# Shaping a Minibinder Against Dihydrofolate Reductase

Our target is bacterial dihydrofolate reductase: MPEIVLIAAVASNRVIGRDNKMIWNIPEDMAHFKALTAGHCVLMGRKTWESLPPHFRPLPGRRNIVISRQENYAAPGAEVADSLENGLQLASTDGTVFIIGGEQVYRQAMAVADRLEITEVALEPEGDAWFPEIPAVDWREVQKNTPSSQSGTGFSFVTYRRK

Our starting minibinder is: DFARQIQFIRLFFDDDPAAALSMVKELLRELRRAPDFPDKEEKERFLRELEELLEEVEKMDAEERRKRR

A model of the two together, with the target as the first chain:
Amino acid sequence: MPEIVLIAAVASNRVIGRDNKMIWNIPEDMAHFKALTAGHCVLMGRKTWESLPPHFRPLPGRRNIVISRQENYAAPGAEVADSLENGLQLASTDGTVFIIGGEQVYRQAMAVADRLEITEVALEPEGDAWFPEIPAVDWREVQKNTPSSQSGTGFSFVTYRRK
Amino acid sequence: DFARQIQFIRLFFDDDPAAALSMVKELLRELRRAPDFPDKEEKERFLRELEELLEEVEKMDAEERRKRR
């Protein structure tokens, strides 16, 4: 089985999105996402797939897997699986698979994830999608980097590993 | 959102210059035809940014085509 990693930018109130869109713009976080996921498998729900700009759908340089329960859902350039379990089976030959959203996929994947790469964003925006709680009994913070913010929005890159 | 789309292009154009080129051209067309853009100064800033990106992405795309020969 691959190493299963959840990667997300999460506000202080755990918001990750609104209307299927990211609600802040942190260039350092997008660069971080690109650097960590480059060359690896990325796995996402249908709504996250549909939120990608059409010109960069699939995300280039990465194997894209989309979770959809819709029969015969077409995701040109990506592989489609009807469940998280089946999506992870498709990725069984990859070294690492990054779960990149959305809320339902994150919630399901928390039970099987090996590592969390969380960008903790110092905002409390309104939103309609949340990252699941990270129970301290199950997860240990193993690394935290707090770069200078060009936009002025505070953020940290935090790595968690399952205890 | 034009700012987010421009950022997407800046990060990924070296991975897929052809896709980036197509997207820059589409955004320029859309922005030039936006009669209701609320902030004229911001519109001009986006236009300058996209025109600079267009030049950079065209150069990268042309370089990639040469390497395929």

Every structure and binding outcome here comes from computation rather than experiment.

## 1. Asp15Gln and Ala20Leu

We make two changes to the binder, Asp15Gln and Ala20Leu, and predicted binding declines sharply. In the parent, our best design so far, Asp15 forms a salt bridge with target Lys34, while Ala20 grazes target Phe56. Lost charge or added bulk could be responsible, but the mutant cannot be placed reliably on the target. We keep the parent.

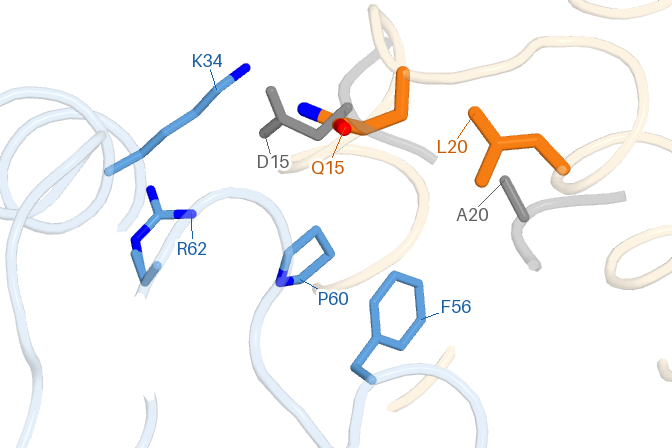
Asp15Gln and Ala20Leu near target Lys34, Phe56, Pro60 and Arg62, with old side chains gray, new ones orange and target residues blue. Each close-up shows one of several predicted models, with close polar atoms joined by dashes; a bond that most other predictions lack is treated as absent in the text.

## 2. Leu11Asn and Phe12Met

Introduced into the parent, Leu11Asn and Phe12Met produce a loss in predicted binding. Leu11 rests against target Met30 and Ala31, and Phe12 against target Lys34, Phe56 and Pro60. Giving up a hydrophobic side chain and an aromatic ring probably weakens this patch, though the mutant's placement is too uncertain to tell.

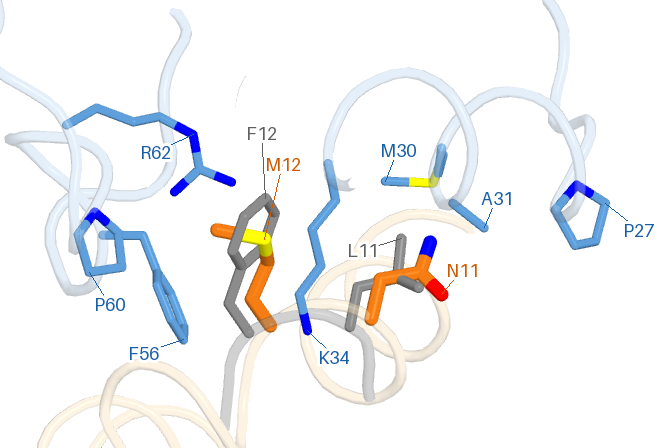
Leu11Asn and Phe12Met near target Met30, Ala31, Lys34 and Phe56.

## 3. Gln7Trp and Leu11Val

Between the parent and the Gln7Trp, Leu11Val mutant, the predictions favor neither. Trp7 trades target Pro27 for Met22, and Val11 trades target Ala31 for Lys34. Binder Arg4 gains a hydrogen bond to target Ser51, while Asp15 loses its salt bridge. Gains and losses seem to cancel, and the parent stays.

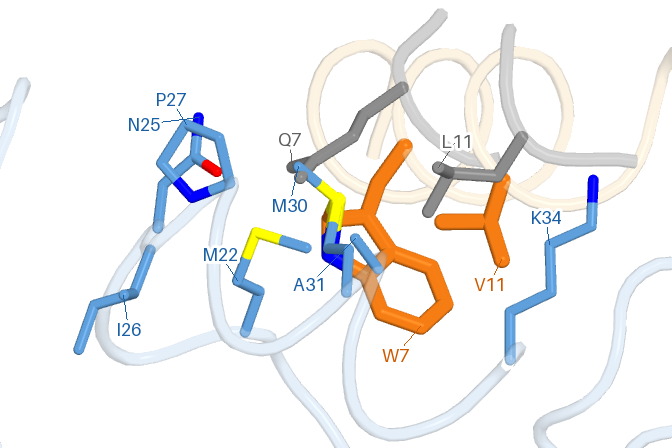
Gln7Trp and Leu11Val near target Met22, Pro27, Met30 and Lys34.

## 4. Ala3Gly

We try Ala3Gly, and predicted binding is essentially unchanged. Either residue only brushes target Asn25, so the methyl group probably contributes little. A new contact between binder Phe12 and target Arg62 brings no clear benefit.

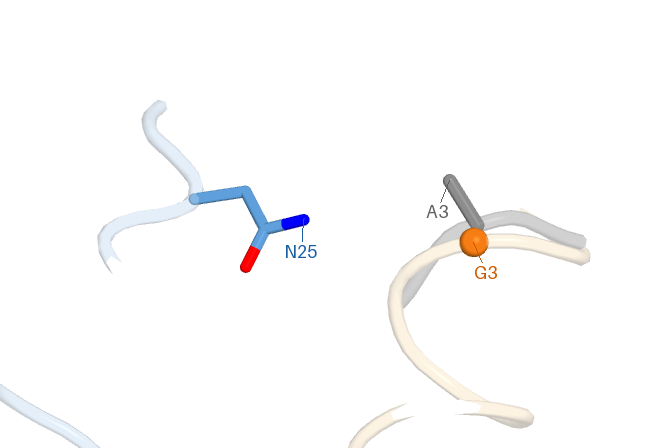
Ala3Gly beside target Asn25.

## 5. Arg4Gln

Arg4Gln produces no net change in modelled binding. Arginine skims target Met22 and Ser51, and glutamine skims only Met22. The positive charge appears dispensable.

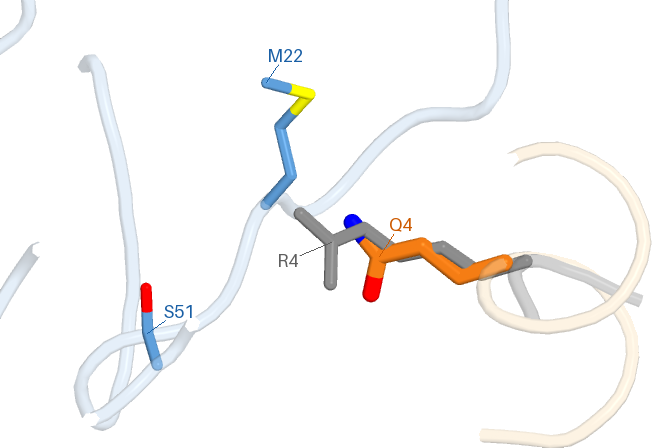
Arg4Gln near target Met22 and Ser51.

## 6. Ala19Gly and Glu58Lys

Of the parent and the Ala19Gly, Glu58Lys mutant, the better predicted binder is the parent. Ala19 lightly touches target His55 and Phe56, and glycine keeps only His55. Binder position 58 makes no lasting contact in either form. Glycine may loosen the second helix, or the charge reversal may matter, but these contacts cannot settle it.

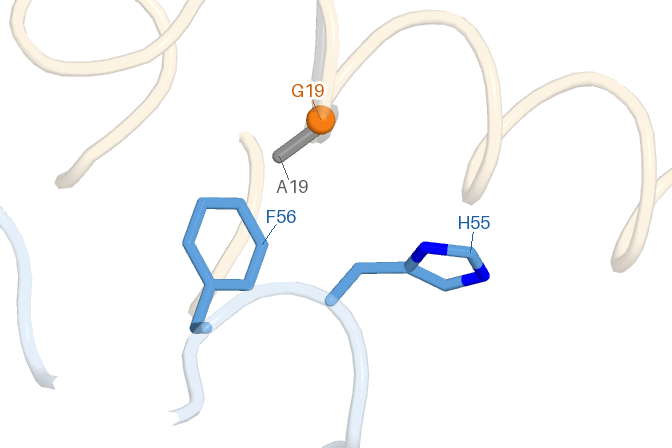
Ala19Gly near target His55 and Phe56.

## 7. Ala3Glu and Glu26Leu

Next come Ala3Glu and Glu26Leu, and the predicted outcome is a decline. Position 3 still just brushes target Asn25. Glu26, however, hydrogen-bonds to target His55, whereas leucine can only lean against it. That lost bond is the likelier cause, although the mutations arrive together.

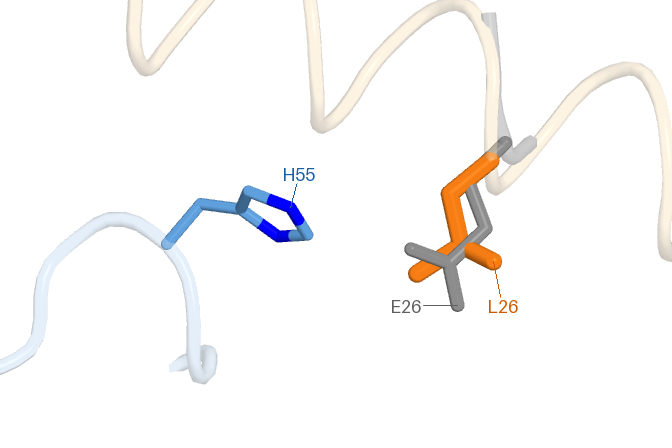
Glu26Leu beside target His55.

## 8. Arg4Asn and Ile9Val

Together, Arg4Asn and Ile9Val leave predicted binding about where it was. Asn4 settles against target Asn25, replacing arginine's faint contacts, and position 9 stays at the fringe of target Phe56. We still have our starting design as the parent.

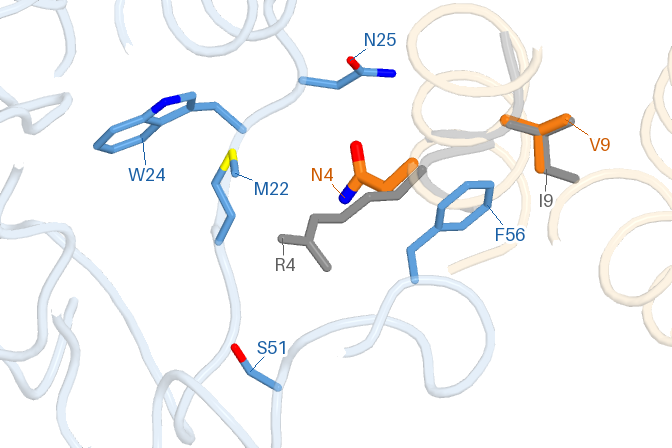
Arg4Asn and Ile9Val near target Met22, Asn25 and Phe56.

## 9. Phe12Leu

Set the parent against Phe12Leu, and the predictions prefer the parent. Leucine retains target Lys34 and Phe56 but misses Pro60, and binder Phe8 loses target Leu59. This single mutation suggests that being hydrophobic is not enough here: the broad, flat ring fills the site better.

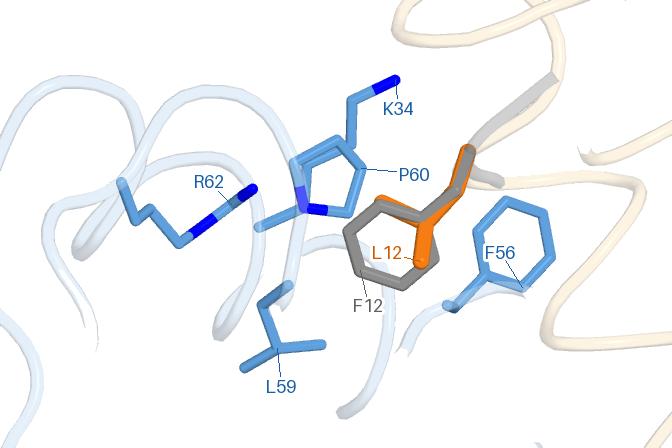
Phe12Leu among target Lys34, Phe56, Leu59 and Pro60.

## 10. Phe8Tyr and Leu11Thr

We introduce Phe8Tyr and Leu11Thr, and predicted binding improves. Tyr8 keeps target Met30, Pro53 and Phe56, and exchanges Leu59 for Leu52. Thr11 gives up target Ala31 and lies against Lys34, preserving the backbone hydrogen bond to it. Binder Asp15 loses its bridge to Lys34, but Phe12 now reaches target Phe33, Leu59 and Arg62.

Perhaps the pair lets the first helix seat more snugly, though we cannot divide the credit. This mutant becomes the parent.

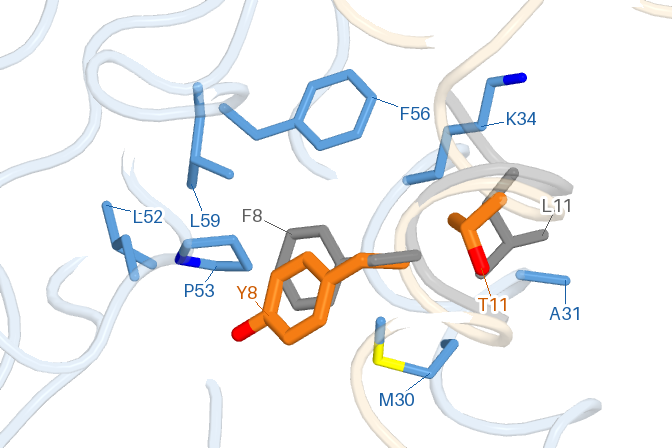
Phe8Tyr and Leu11Thr near target Met30, Lys34, Leu52 and Phe56.

## 11. Tyr8Val

In this new parent, Tyr8Val produces a large loss in predicted binding. Valine still meets target Pro53 and Phe56 but falls short of Met30 and Leu52. Binder Ser22 also loses its hydrogen bond to target His55. It seems to take a large side chain, such as phenylalanine or tyrosine, to span this hydrophobic surface.

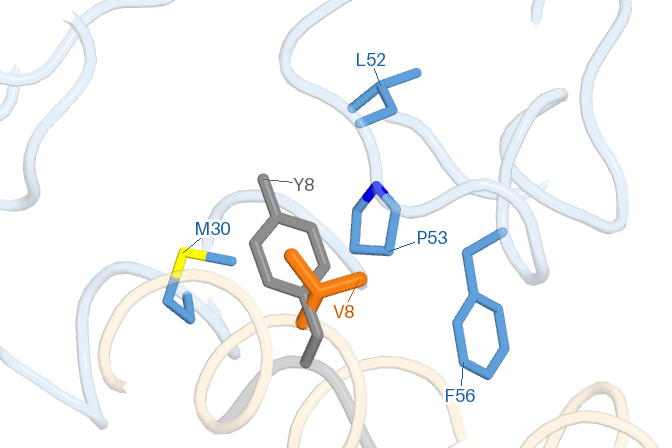
Tyr8Val among target Met30, Leu52, Pro53 and Phe56.

## 12. Asp15Glu

Of the parent and Asp15Glu, the better predicted binder is the mutant. By now, Asp15 lies against target Pro60 and forms a salt bridge with target Arg62. Glutamate keeps both and adds contact with target Lys34. Its extra methylene plausibly supplies reach while preserving the charge. We carry Glu15 forward.

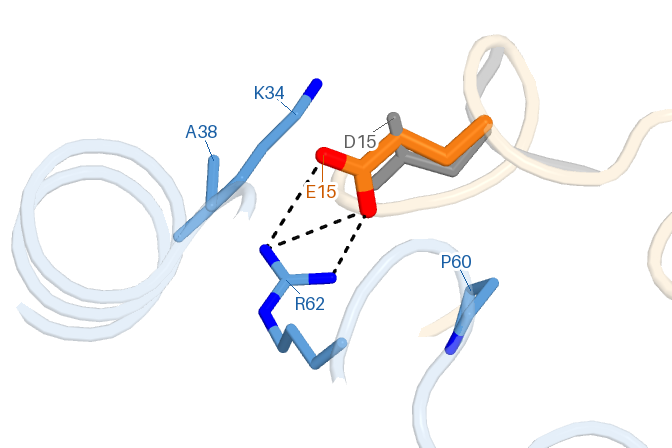
Asp15Glu near target Lys34, Pro60 and Arg62.

## 13. Asp14Glu and Glu15Lys

We make Asp14Glu and Glu15Lys, and predicted binding falls steeply. The parent's Asp14 and Glu15 pair with target Lys34 and Arg62, respectively. Lysine would bring positive charge to an already positive patch, so repulsion is a reasonable guess. But the mutant has no dependable modelled position, and Asp14Glu may contribute too.

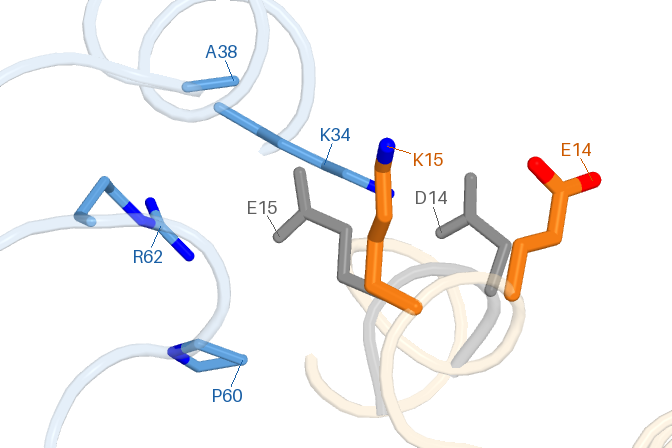
Asp14Glu and Glu15Lys near target Lys34, Pro60 and Arg62.

## 14. Phe12Trp and Met23Asn

Introduced together, Phe12Trp and Met23Asn produce a large predicted loss. Trp12 touches the same target residues as phenylalanine. Met23, though, covers target Pro53, His55 and Phe56, while the shorter, polar asparagine keeps only His55. Binder Arg4 also loses target Met22. The contacts point toward position 23, but we cannot exclude crowding by tryptophan.

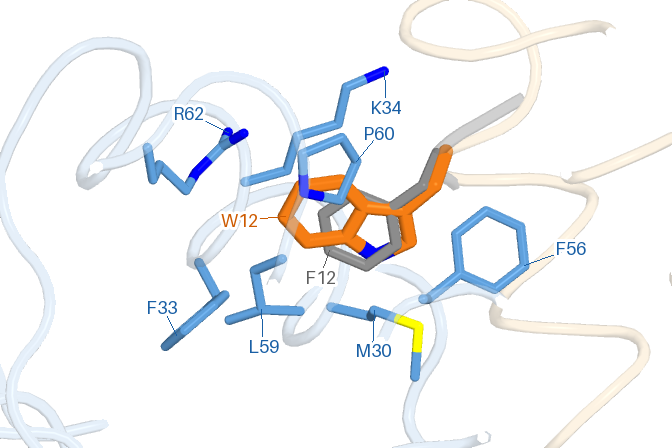
Phe12Trp among target Phe33, Lys34, Phe56, Leu59 and Pro60.

## 15. Arg4Leu and Gln7Thr

Between the parent and the Arg4Leu, Gln7Thr mutant, the predictions favor the mutant. Leu4 keeps target Met22 and adds Asn25. Thr7 retains target Pro27 and Met30 and gains a hydrogen bond to Asn25, which also forms a backbone hydrogen bond with binder Ala3. Farther along, binder Phe12 meets target Met30, and Ala19 settles against target Phe56.

The pair appears to fasten the start of the first helix, and we carry both mutations forward.

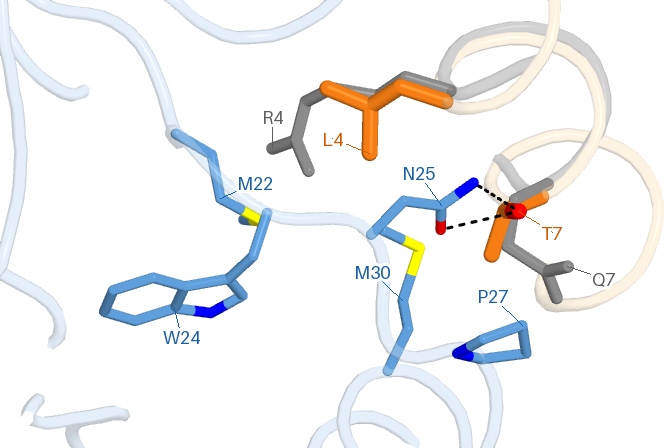
Arg4Leu and Gln7Thr near target Met22, Asn25, Pro27 and Met30.

## 16. Leu4Ile

We try Leu4Ile, and the predicted outcome is no real change. Both isomers rest against target Met22 and Asn25, so the branching seems to matter little. Leucine stays.

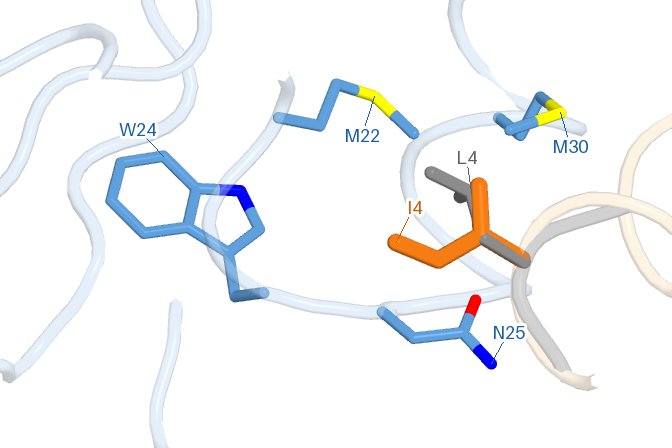
Leu4Ile near target Met22 and Asn25.

## 17. Thr7His and Thr11Leu

Thr7His and Thr11Leu produce a large loss in predicted binding. His7 still hydrogen-bonds to target Asn25, Leu11 regains target Ala31, and binder Phe12 picks up target Leu59 and Pro60. Yet Ala3 loses its backbone bond to Asn25, and Leu4 loses both Met22 and Asn25. The bulkier pair may lift the helix tip away, despite adding contacts elsewhere. We keep the parent.

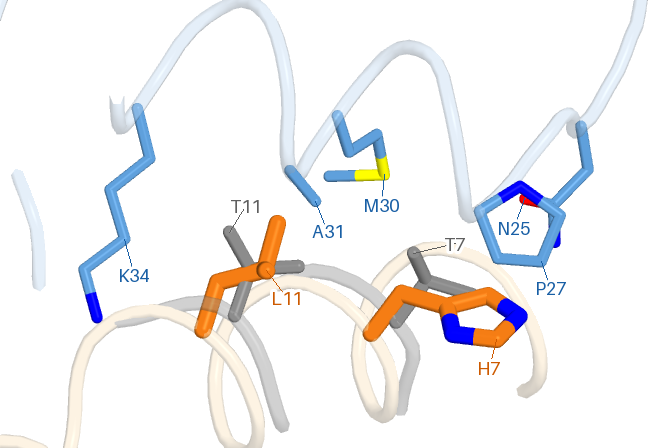
Thr7His and Thr11Leu near target Asn25, Pro27, Met30 and Ala31.

## What this target wants

Our best design is mutant 15, carrying Arg4Leu, Gln7Thr, Phe8Tyr, Leu11Thr and Asp15Glu. Its modelled interface is confident, and its predicted binding is far better than the starting design's.

Its sequence is: DFALQITYIRTFFDEDPAAALSMVKELLRELRRAPDFPDKEEKERFLRELEELLEEVEKMDAEERRKRR

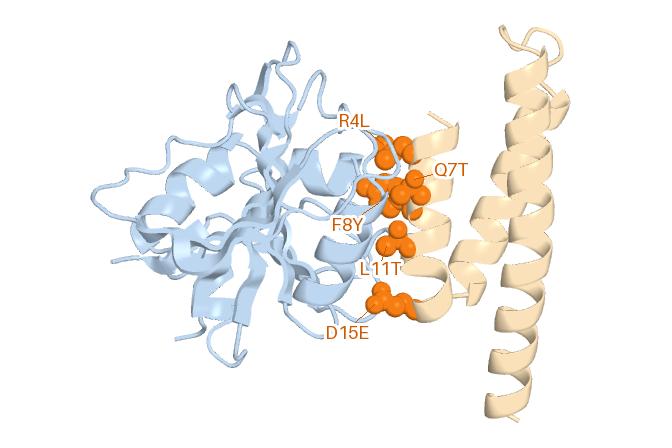
The final complex, with the target pale blue, the binder pale orange and side chains that differ from the start as orange spheres.

The predictions favor an aromatic center, with binder Tyr8 and Phe12 covering target Met30 and Phe56. Around it, they favor compact threonines at 7 and 11 and a leucine or isoleucine at 4, securing the first helix from target Met22 and Asn25 to Lys34. The threonines arrive alongside other mutations, so their individual worth remains uncertain.

The predictions also favor acidic residues at binder positions 14 and 15, facing target Lys34 and Arg62, with glutamate preferred at 15. On the second helix, they support keeping the long, hydrophobic Met23 against target Pro53 and Phe56, and Ser22 and Glu26 as hydrogen-bond partners for target His55.

Above all, they advise against smaller aliphatic replacements for the rings at 8 and 12. More tentatively, from paired mutations, they warn against losing the negative charge at 15, a short polar residue at 23, a nonpolar one at 26, and enlarging both threonines together.